The target was a thyroglobulin type-1 domain-containing protein from Salmonidae.

Target sequence: MKRPRTPCERARDAVINDPPGVYVPKCDCQGEYTPEQHWGSTGSSWCVTRTGQKIPGTETPPGTA

Starting binder: MEIKINMVRRGNTLYVAAMIQDGGDIYQFVADLKNRRAMIIRVSPEGEKSELSREEYRRFLAMFEEERRRASPEYRRGIDIIIEAIRRKIAQ

The predicted pose of the binder on its target:
């Protein structure tokens, strides 16, 4: 029996089949939001709480991380 | 709140992908320039995918119209496809 999907896994699965360029949330092996998230098409990153809430002021532009 | 926007090529198809983050909500707008259609996606931090409200569509329409004014010609083509898709949603 698979464990219930976490909020992060649900958000990821909601967009994983969408067109190229969409941001896809990253989840760890426990299914939780990783602290640093990346929008791969832009190289942008930001940090989130365990519940996926963006932490203001943590954004980095592409190439400066 | 601002629009983050990028252009992505996959094979012979060019996409313009835009994202707006509002607190924990993520709104994504992806224009397929070859097929001239856009997808509009809203996902909450809890992983709930849902339709935008009419008021949200109107607010984002205004934002994309402003972005269009300063966009390069290539980005403008994608933004116009996104604008058309939003207008259709408002009209529903």
């Amino acid at each position: 029996m698979k464990r219930p999907r976490t909020p992060c896994e649900r958000a990821r699965d909601a967009v994983i089949n969408d067109p190229p360029g969409v941001y896809v949330p990253k989840c760890d092996c426990q299914g939780e939001y990783t602290p640093e998230q990346h929008w791969g098409s832009t190289g942008s990153s930001w940090c989130v709480t365990r519940t996926g809430q963006k932490i203001p002021g943590t954004e980095t532009p592409p190439g400066t991380a | 709140m601002e629009i983050k926007i990028n252009m992505v090529r996959r094979g012979n198809t060019l996409y313009v992908a835009a994202m707006i983050q509002d607190g924990g909500d993520i709104y994504q707008f992806v224009a397929d320039l070859k097929n001239r259609r856009a997808m509009i996606i809203r996902v909450s931090p809890e992983g709930e995918k849902s339709e935008l409200s009419r008021e949200e569509y109107r607010r984002f329409l205004a934002m994309f119209e402003e972005e269009r004014r300063r966009a390069s010609p290539e980005y403008r083509r994608g933004i116009d496809i996104i604008i058309e898709a939003i207008r259709r949603k408002i009209a529903q």

All structures and all shifts in binding were computed, and none was measured.

## Round 1: Y15A+Q28E

Binder Y15 and Q28 sat on strands 2 and 3, with unknown contacts because the starting design had no reliable placement on the target. As a variant of that design, Y15A+Q28E was a weaker predicted binder. It could not be placed reliably either, so no contacts explained the loss. The starting design remained the running best.

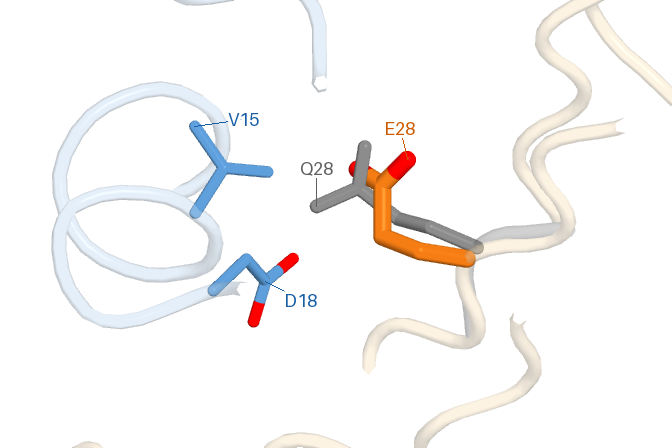
Q28E near target V15 and D18, with the old binder laid onto the new pose (old side chain gray, new one orange, target residues blue). In every panel, a dashed line is a polar contact in that particular model; the text counts only contacts that most of the models share.

## Round 2: Y15W+G23A

These changes enlarged the binder's strand 2 ring and added a methyl group to a loop glycine, neither with known partners. With Y15W+G23A built in, the target was predicted to find the binder an essentially unchanged partner. The pose stayed uncertain, and neither change was kept.

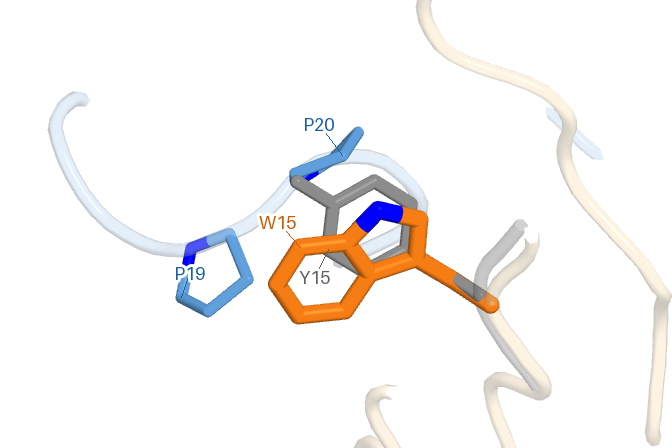
Y15W with target P19 and P20.

## Round 3: E46D

Binder E46, a loop residue with unresolved contacts, was shortened but kept its charge. Judged against the running best, E46D conferred no appreciable change in predicted binding. No dependable pose emerged, and E46 stayed.

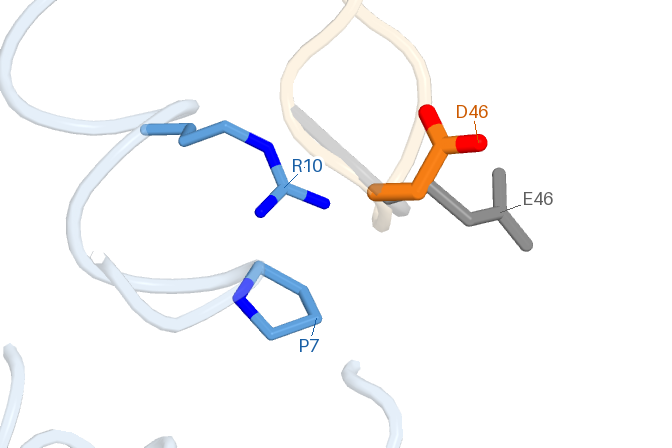
E46D with target P7 and R10.

## Round 4: K4L

Binder K4, another loop residue without assignable contacts, traded its charge for a hydrophobic side chain. Assessed K4L; the modelled binder performed much like the running best. Its placement remained unclear, and the change was dropped.

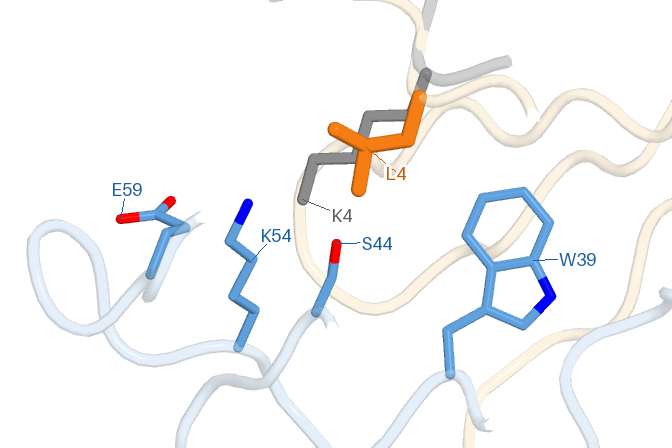
K4L with target W39, S44, K54 and E59.

## Round 5: I5L+A17P

Binder I5 lay in a loop and A17 on strand 2, their partners unknown. The takeaway for I5L+A17P was that predicted binding improved, and it became the running best.

The binder now had a credible pose. Its P17 rested against target G21 and W39, while L5 only grazed target W39 and T42. Proline's compact ring suits an aromatic face and the exposed backbone of a glycine, so it may have helped seat the binder, although the two changes were not separated here.

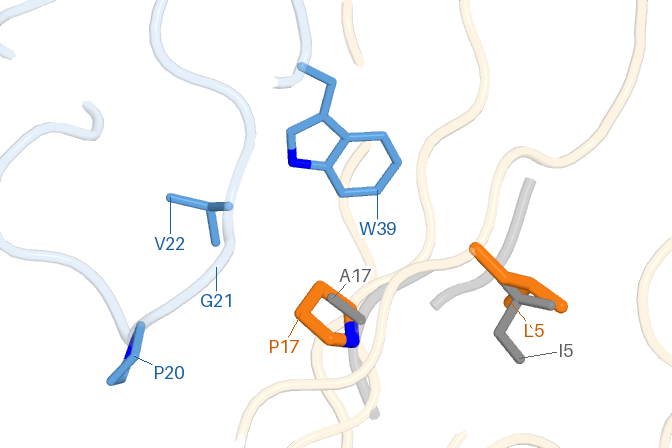
A17P and I5L with target P20, G21, V22 and W39.

## Round 6: R10E+M39W

Binder R10 on strand 1 lay against target P20, and binder M39 on strand 4 against target D18 and P19. As a variant of the running best, R10E+M39W was predicted to be about equally effective, and it was not kept.

E10 still met target P20, but the new tryptophan held only P19. Binder N6 lost its hydrogen bond to the target G21 backbone, and binder V8 lost contact with P20. The tolerated charge reversal suggested that the contact at position 10 depended little on charge.

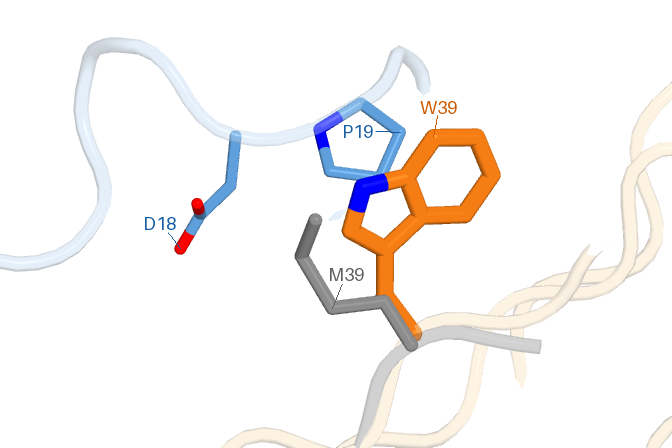
M39W with target D18 and P19.

## Round 7: Q21R+I41M

Binder Q21 on strand 2 leaned on target W46 and K54, and I41 on strand 4 touched target D18. With Q21R+I41M engineered in, the target was expected to find the binder a looser partner. The pose became uncertain, and the pair was discarded. A positive charge beside target K54 may have been unfavorable, though I41M could have contributed.

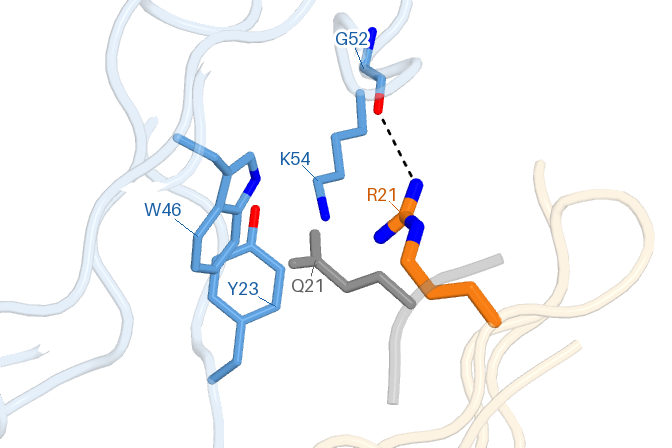
Q21R with target Y23, W46, G52 and K54.

## Round 8: P17M+G23T

Binder P17 contacted target G21 and W39, while loop residue G23 shared a backbone-to-backbone hydrogen bond with target K54. Judged against the running best, P17M+G23T conferred diminished predicted binding and was set aside. No trustworthy pose remained. Methionine may have been too long for proline's site, or threonine may have resisted a loop shape open to glycine.

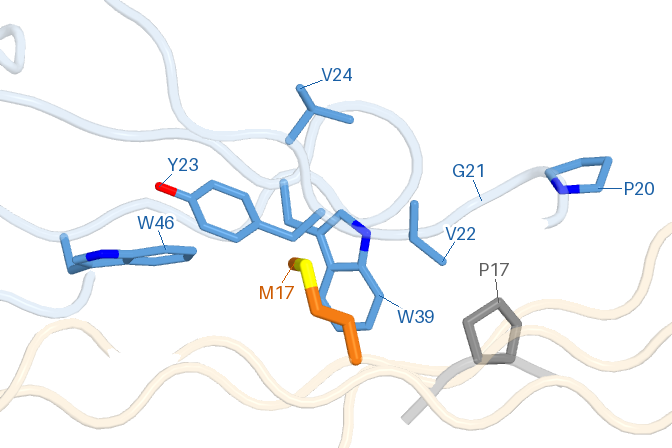
P17M laid onto the earlier pose, with target P20, G21, V22, Y23, W39 and W46.

## Round 9: Q21K+E48P

Binder Q21 lay against target W46 and K54, and loop residue E48 brushed target R10. Assessed Q21K+E48P; the binder underperformed the running best in prediction and was dropped. It also lost its clear placement. Both positive replacements of Q21 had now accompanied losses, consistent with repulsion from target K54, but neither was tested alone.

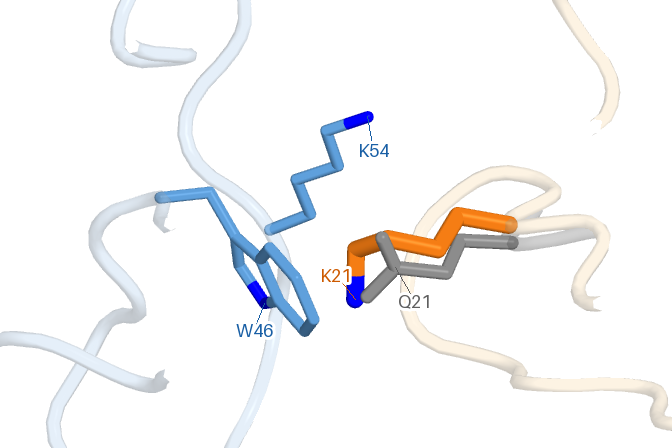
Q21K laid onto the earlier pose, with target W46 and K54.

## Round 10: N6D+P45A

Both positions were in binder loops. N6 touched target W39 and T42 and hydrogen-bonded to target S41 and the G21 backbone. The P45 backbone bonded to target Y33. The takeaway for N6D+P45A was that predicted binding improved greatly, making this the running best.

D6 nestled against target W39, G40 and S41, bonding to both the backbone and the side chain of S41. A45 kept the Y33 bond and added contact with target G52. Binder V8 let go of target P20 and G21, and binder M39 of target D18. A carboxylate is well suited to accepting bonds from a serine's amide and hydroxyl, while alanine may have let its loop settle closer. Either or both could have produced the gain.

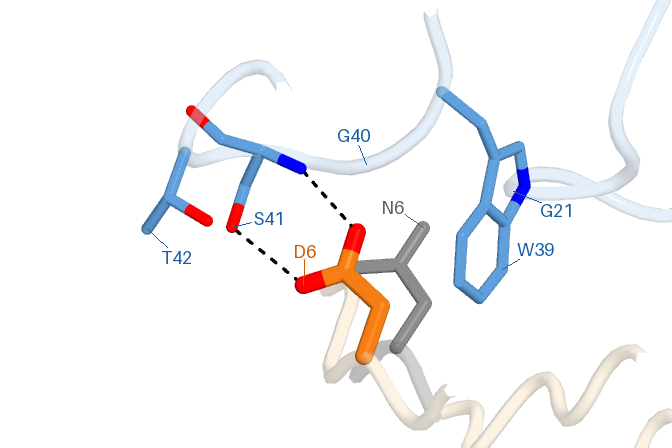
N6D with target G21, W39, G40, S41 and T42.

## Round 11: D80S

Binder D80 on helix 2 had no lasting contact with the target. As a variant of the running best, D80S was a roughly equal predicted binder. Serine made no steady contact either, which probably explained the indifference, and D80 was retained.

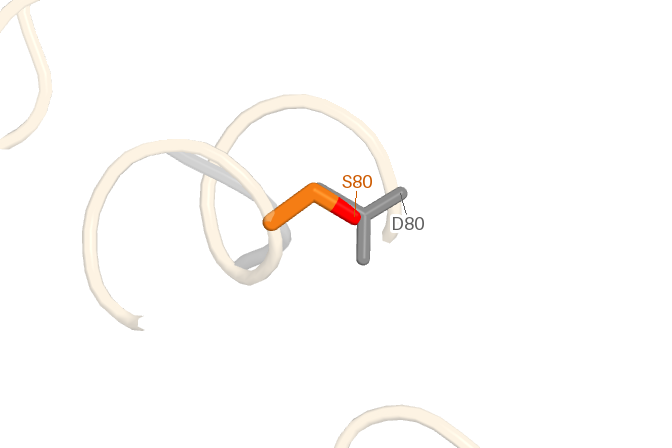
D80S, with no target residue close enough to draw.

## Round 12: G47R

Binder loop residue G47 lightly touched target P7, R10, A11 and A14. With G47R engineered in, the target was predicted to find the binder a far looser partner. The pose was no longer dependable, and G47 stayed. The glycine's light contacts probably concealed a tight space against the target helix, where arginine would add both bulk and a positive charge near target R10.

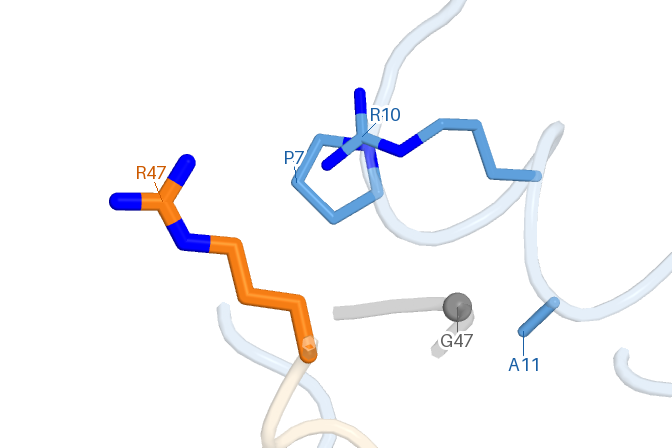
G47R laid onto the earlier pose, with target P7, R10 and A11.

## Round 13: P17E

Binder P17, seated against target G21 and W39, was changed alone this time. Judged against the running best, P17E conferred greatly diminished predicted binding and was rejected.

E17 kept target G21 and bonded to the V22 backbone, but lost W39. Binder D6 gained target T42 while losing its packing against G40 and S41 and its bond to the S41 backbone. The new hydrogen bond apparently could not repay the lost ring contact and the disturbance at D6.

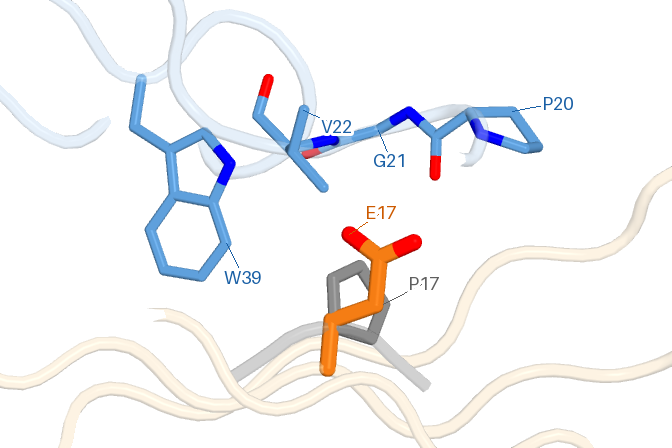
P17E with target P20, G21, V22 and W39.

## Round 14: I26V

Binder I26 on strand 3 rested on target Y23. Assessed I26V; the modelled binder outperformed the running best and replaced it. V26 still met Y23, and binder M39 regained contact with target D18. Trimming one carbon while keeping a branched, strand-favoring side chain may have let the sheet sit more snugly.

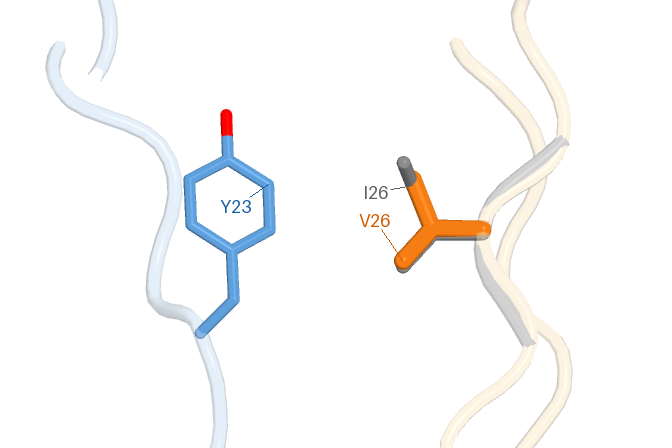
I26V with target Y23.

## Round 15: E2Y+R42K

Binder loop residue E2 sat near the like charge of target E59, while R42 on strand 4 had no stable target partner. The takeaway for E2Y+R42K was that predicted binding held about steady, so neither was kept. Y2 skimmed target K54 and E59, and binder K4 lost its salt bridge to E59. That loss may have offset any relief from repulsion.

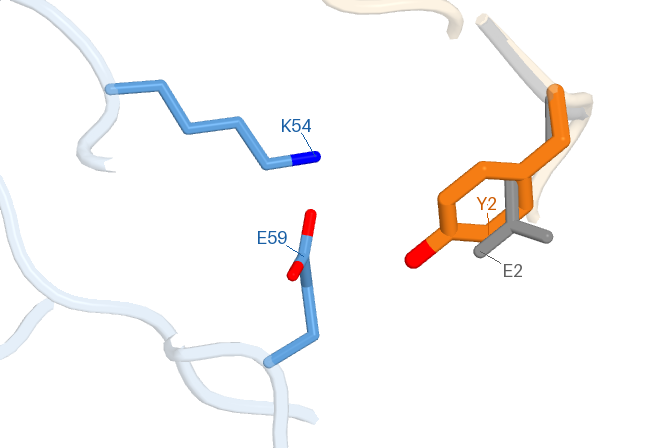
E2Y with target K54 and E59.

## Round 16: E2Y+R88E

The change at binder E2, near target E59, was now paired with a charge reversal at R88, a helix 2 residue without steady target contact. As a variant of the running best, E2Y+R88E was predicted to bind about equally well, and it was not adopted. Y2 lay against target E59 and hydrogen-bonded to it, while E88 stayed unengaged. The K4 salt bridge survived, so its loss was an incomplete explanation for the previous round.

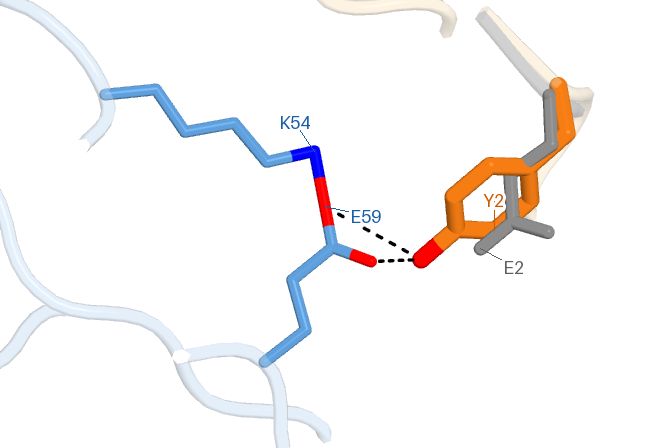
E2Y beside target K54 and E59.

## Round 17: E2Y+D80S

Binder E2, near target E59, was changed together with D80, which lay off the interface. With E2Y+D80S built in, the target was expected to find the binder a largely unchanged partner, and the running best stood. Y2 again touched and bonded to E59, S80 found no partner, and the K4 salt bridge was lost. Across three pairings, tyrosine at position 2 seemed to offer no net benefit.

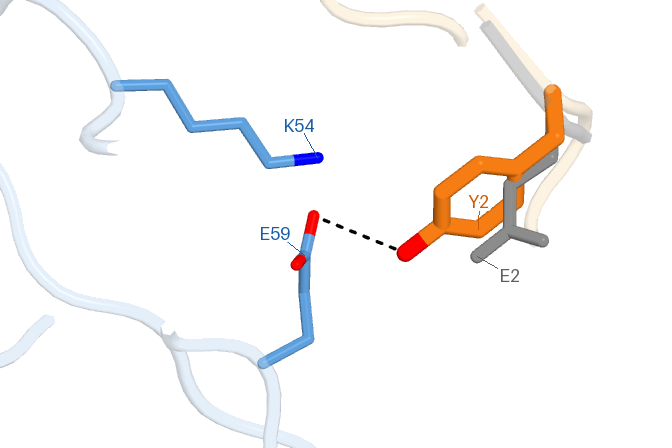
E2Y near target K54 and E59.

## Round 18: A45D+E46S

Binder A45 touched target G52 and bonded through its backbone to target Y33, while the neighboring E46 backbone bonded to target R10. Judged against the running best, A45D+E46S conferred diminished predicted binding and was discarded.

S46 preserved the backbone bond, but D45 lost both of alanine's contacts and only brushed target P7, T51 and Q53. Binder V43 lost target A14, although binder K49 gained it and K4 reached target W46. Aspartate may have displaced the loop, but removing a negative charge near target R10 could also have mattered.

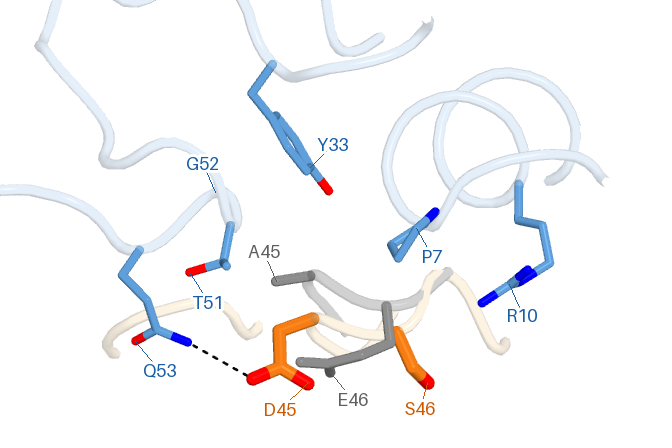
A45D and E46S with target P7, R10, Y33, T51, G52 and Q53.

## Round 19: Q28I+G47Y

Binder Q28 on strand 3 contacted target V22 and Y23 and bonded to the Y23 backbone. G47 skimmed target P7, R10, A11 and A14. The takeaway for Q28I+G47Y was that predicted binding deteriorated sharply, and the pair was dropped.

The variant had no convincing placement. Isoleucine could not supply glutamine's side-chain hydrogen bond, and tyrosine probably crowded the target helix, as suspected for arginine. Their shares of the loss were not separated.

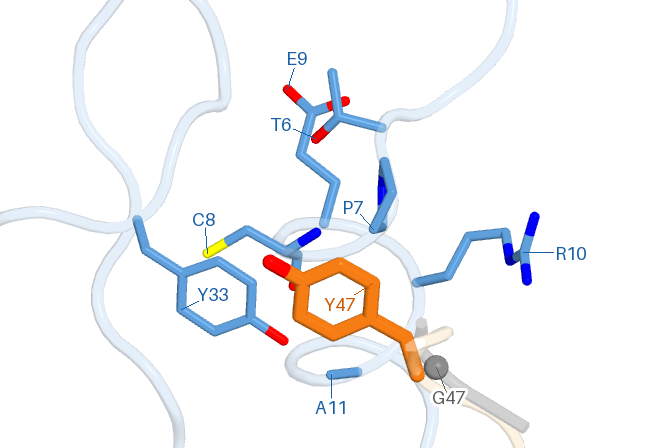
G47Y laid onto the earlier pose, with target T6, P7, C8, E9, R10, A11 and Y33.

## The overall best design

The best design came from round 14 and carried I5L+N6D+A17P+I26V+P45A. Its predicted binding was far better than that of the start, and its interface was modelled with confidence.

Final binder: MEIKLDMVRRGNTLYVPAMIQDGGDVYQFVADLKNRRAMIIRVSAEGEKSELSREEYRRFLAMFEEERRRASPEYRRGIDIIIEAIRRKIAQ

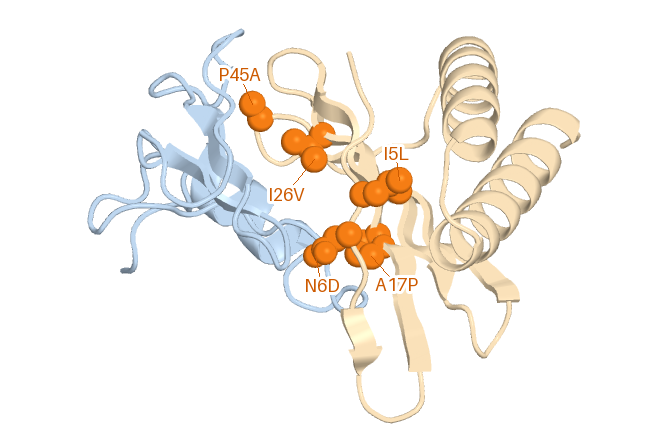
The whole final complex, with the target pale blue, the binder pale orange and side chains that differ from the start as orange spheres.

## What this target wants from a binder

The predictions favored a binder sheet covering target D18 to Y23 and the two tryptophans, W39 and W46. Compact nonpolar side chains did best at two binder positions: proline at 17, against target G21 and W39, and valine at 26, against target Y23. Binder M19 touched all three of those aromatics, and Y15, V30 and M39 covered target P19 and P20, though their individual contributions were not isolated. Neutral glutamine was preferred at 21 and 28, on the evidence of paired changes only.

In the binder's loops, the predictions favored aspartate at 6, bonding to target S41, together with alanine at 45 beside target Y33 and G52. They also favored keeping glycine at 47, against the target helix, and more tentatively at 23, where the backbone paired with target K54.

The clearest things to avoid were a large side chain at 47 and glutamate in place of P17. Methionine at 17, positive charge at 21, isoleucine at 28 and aspartate at 45 each appeared in pairs with weaker predicted binding. Changes at 2, 42, 80 and 88 made little difference, and an added hydrogen bond did not by itself mean better predicted binding.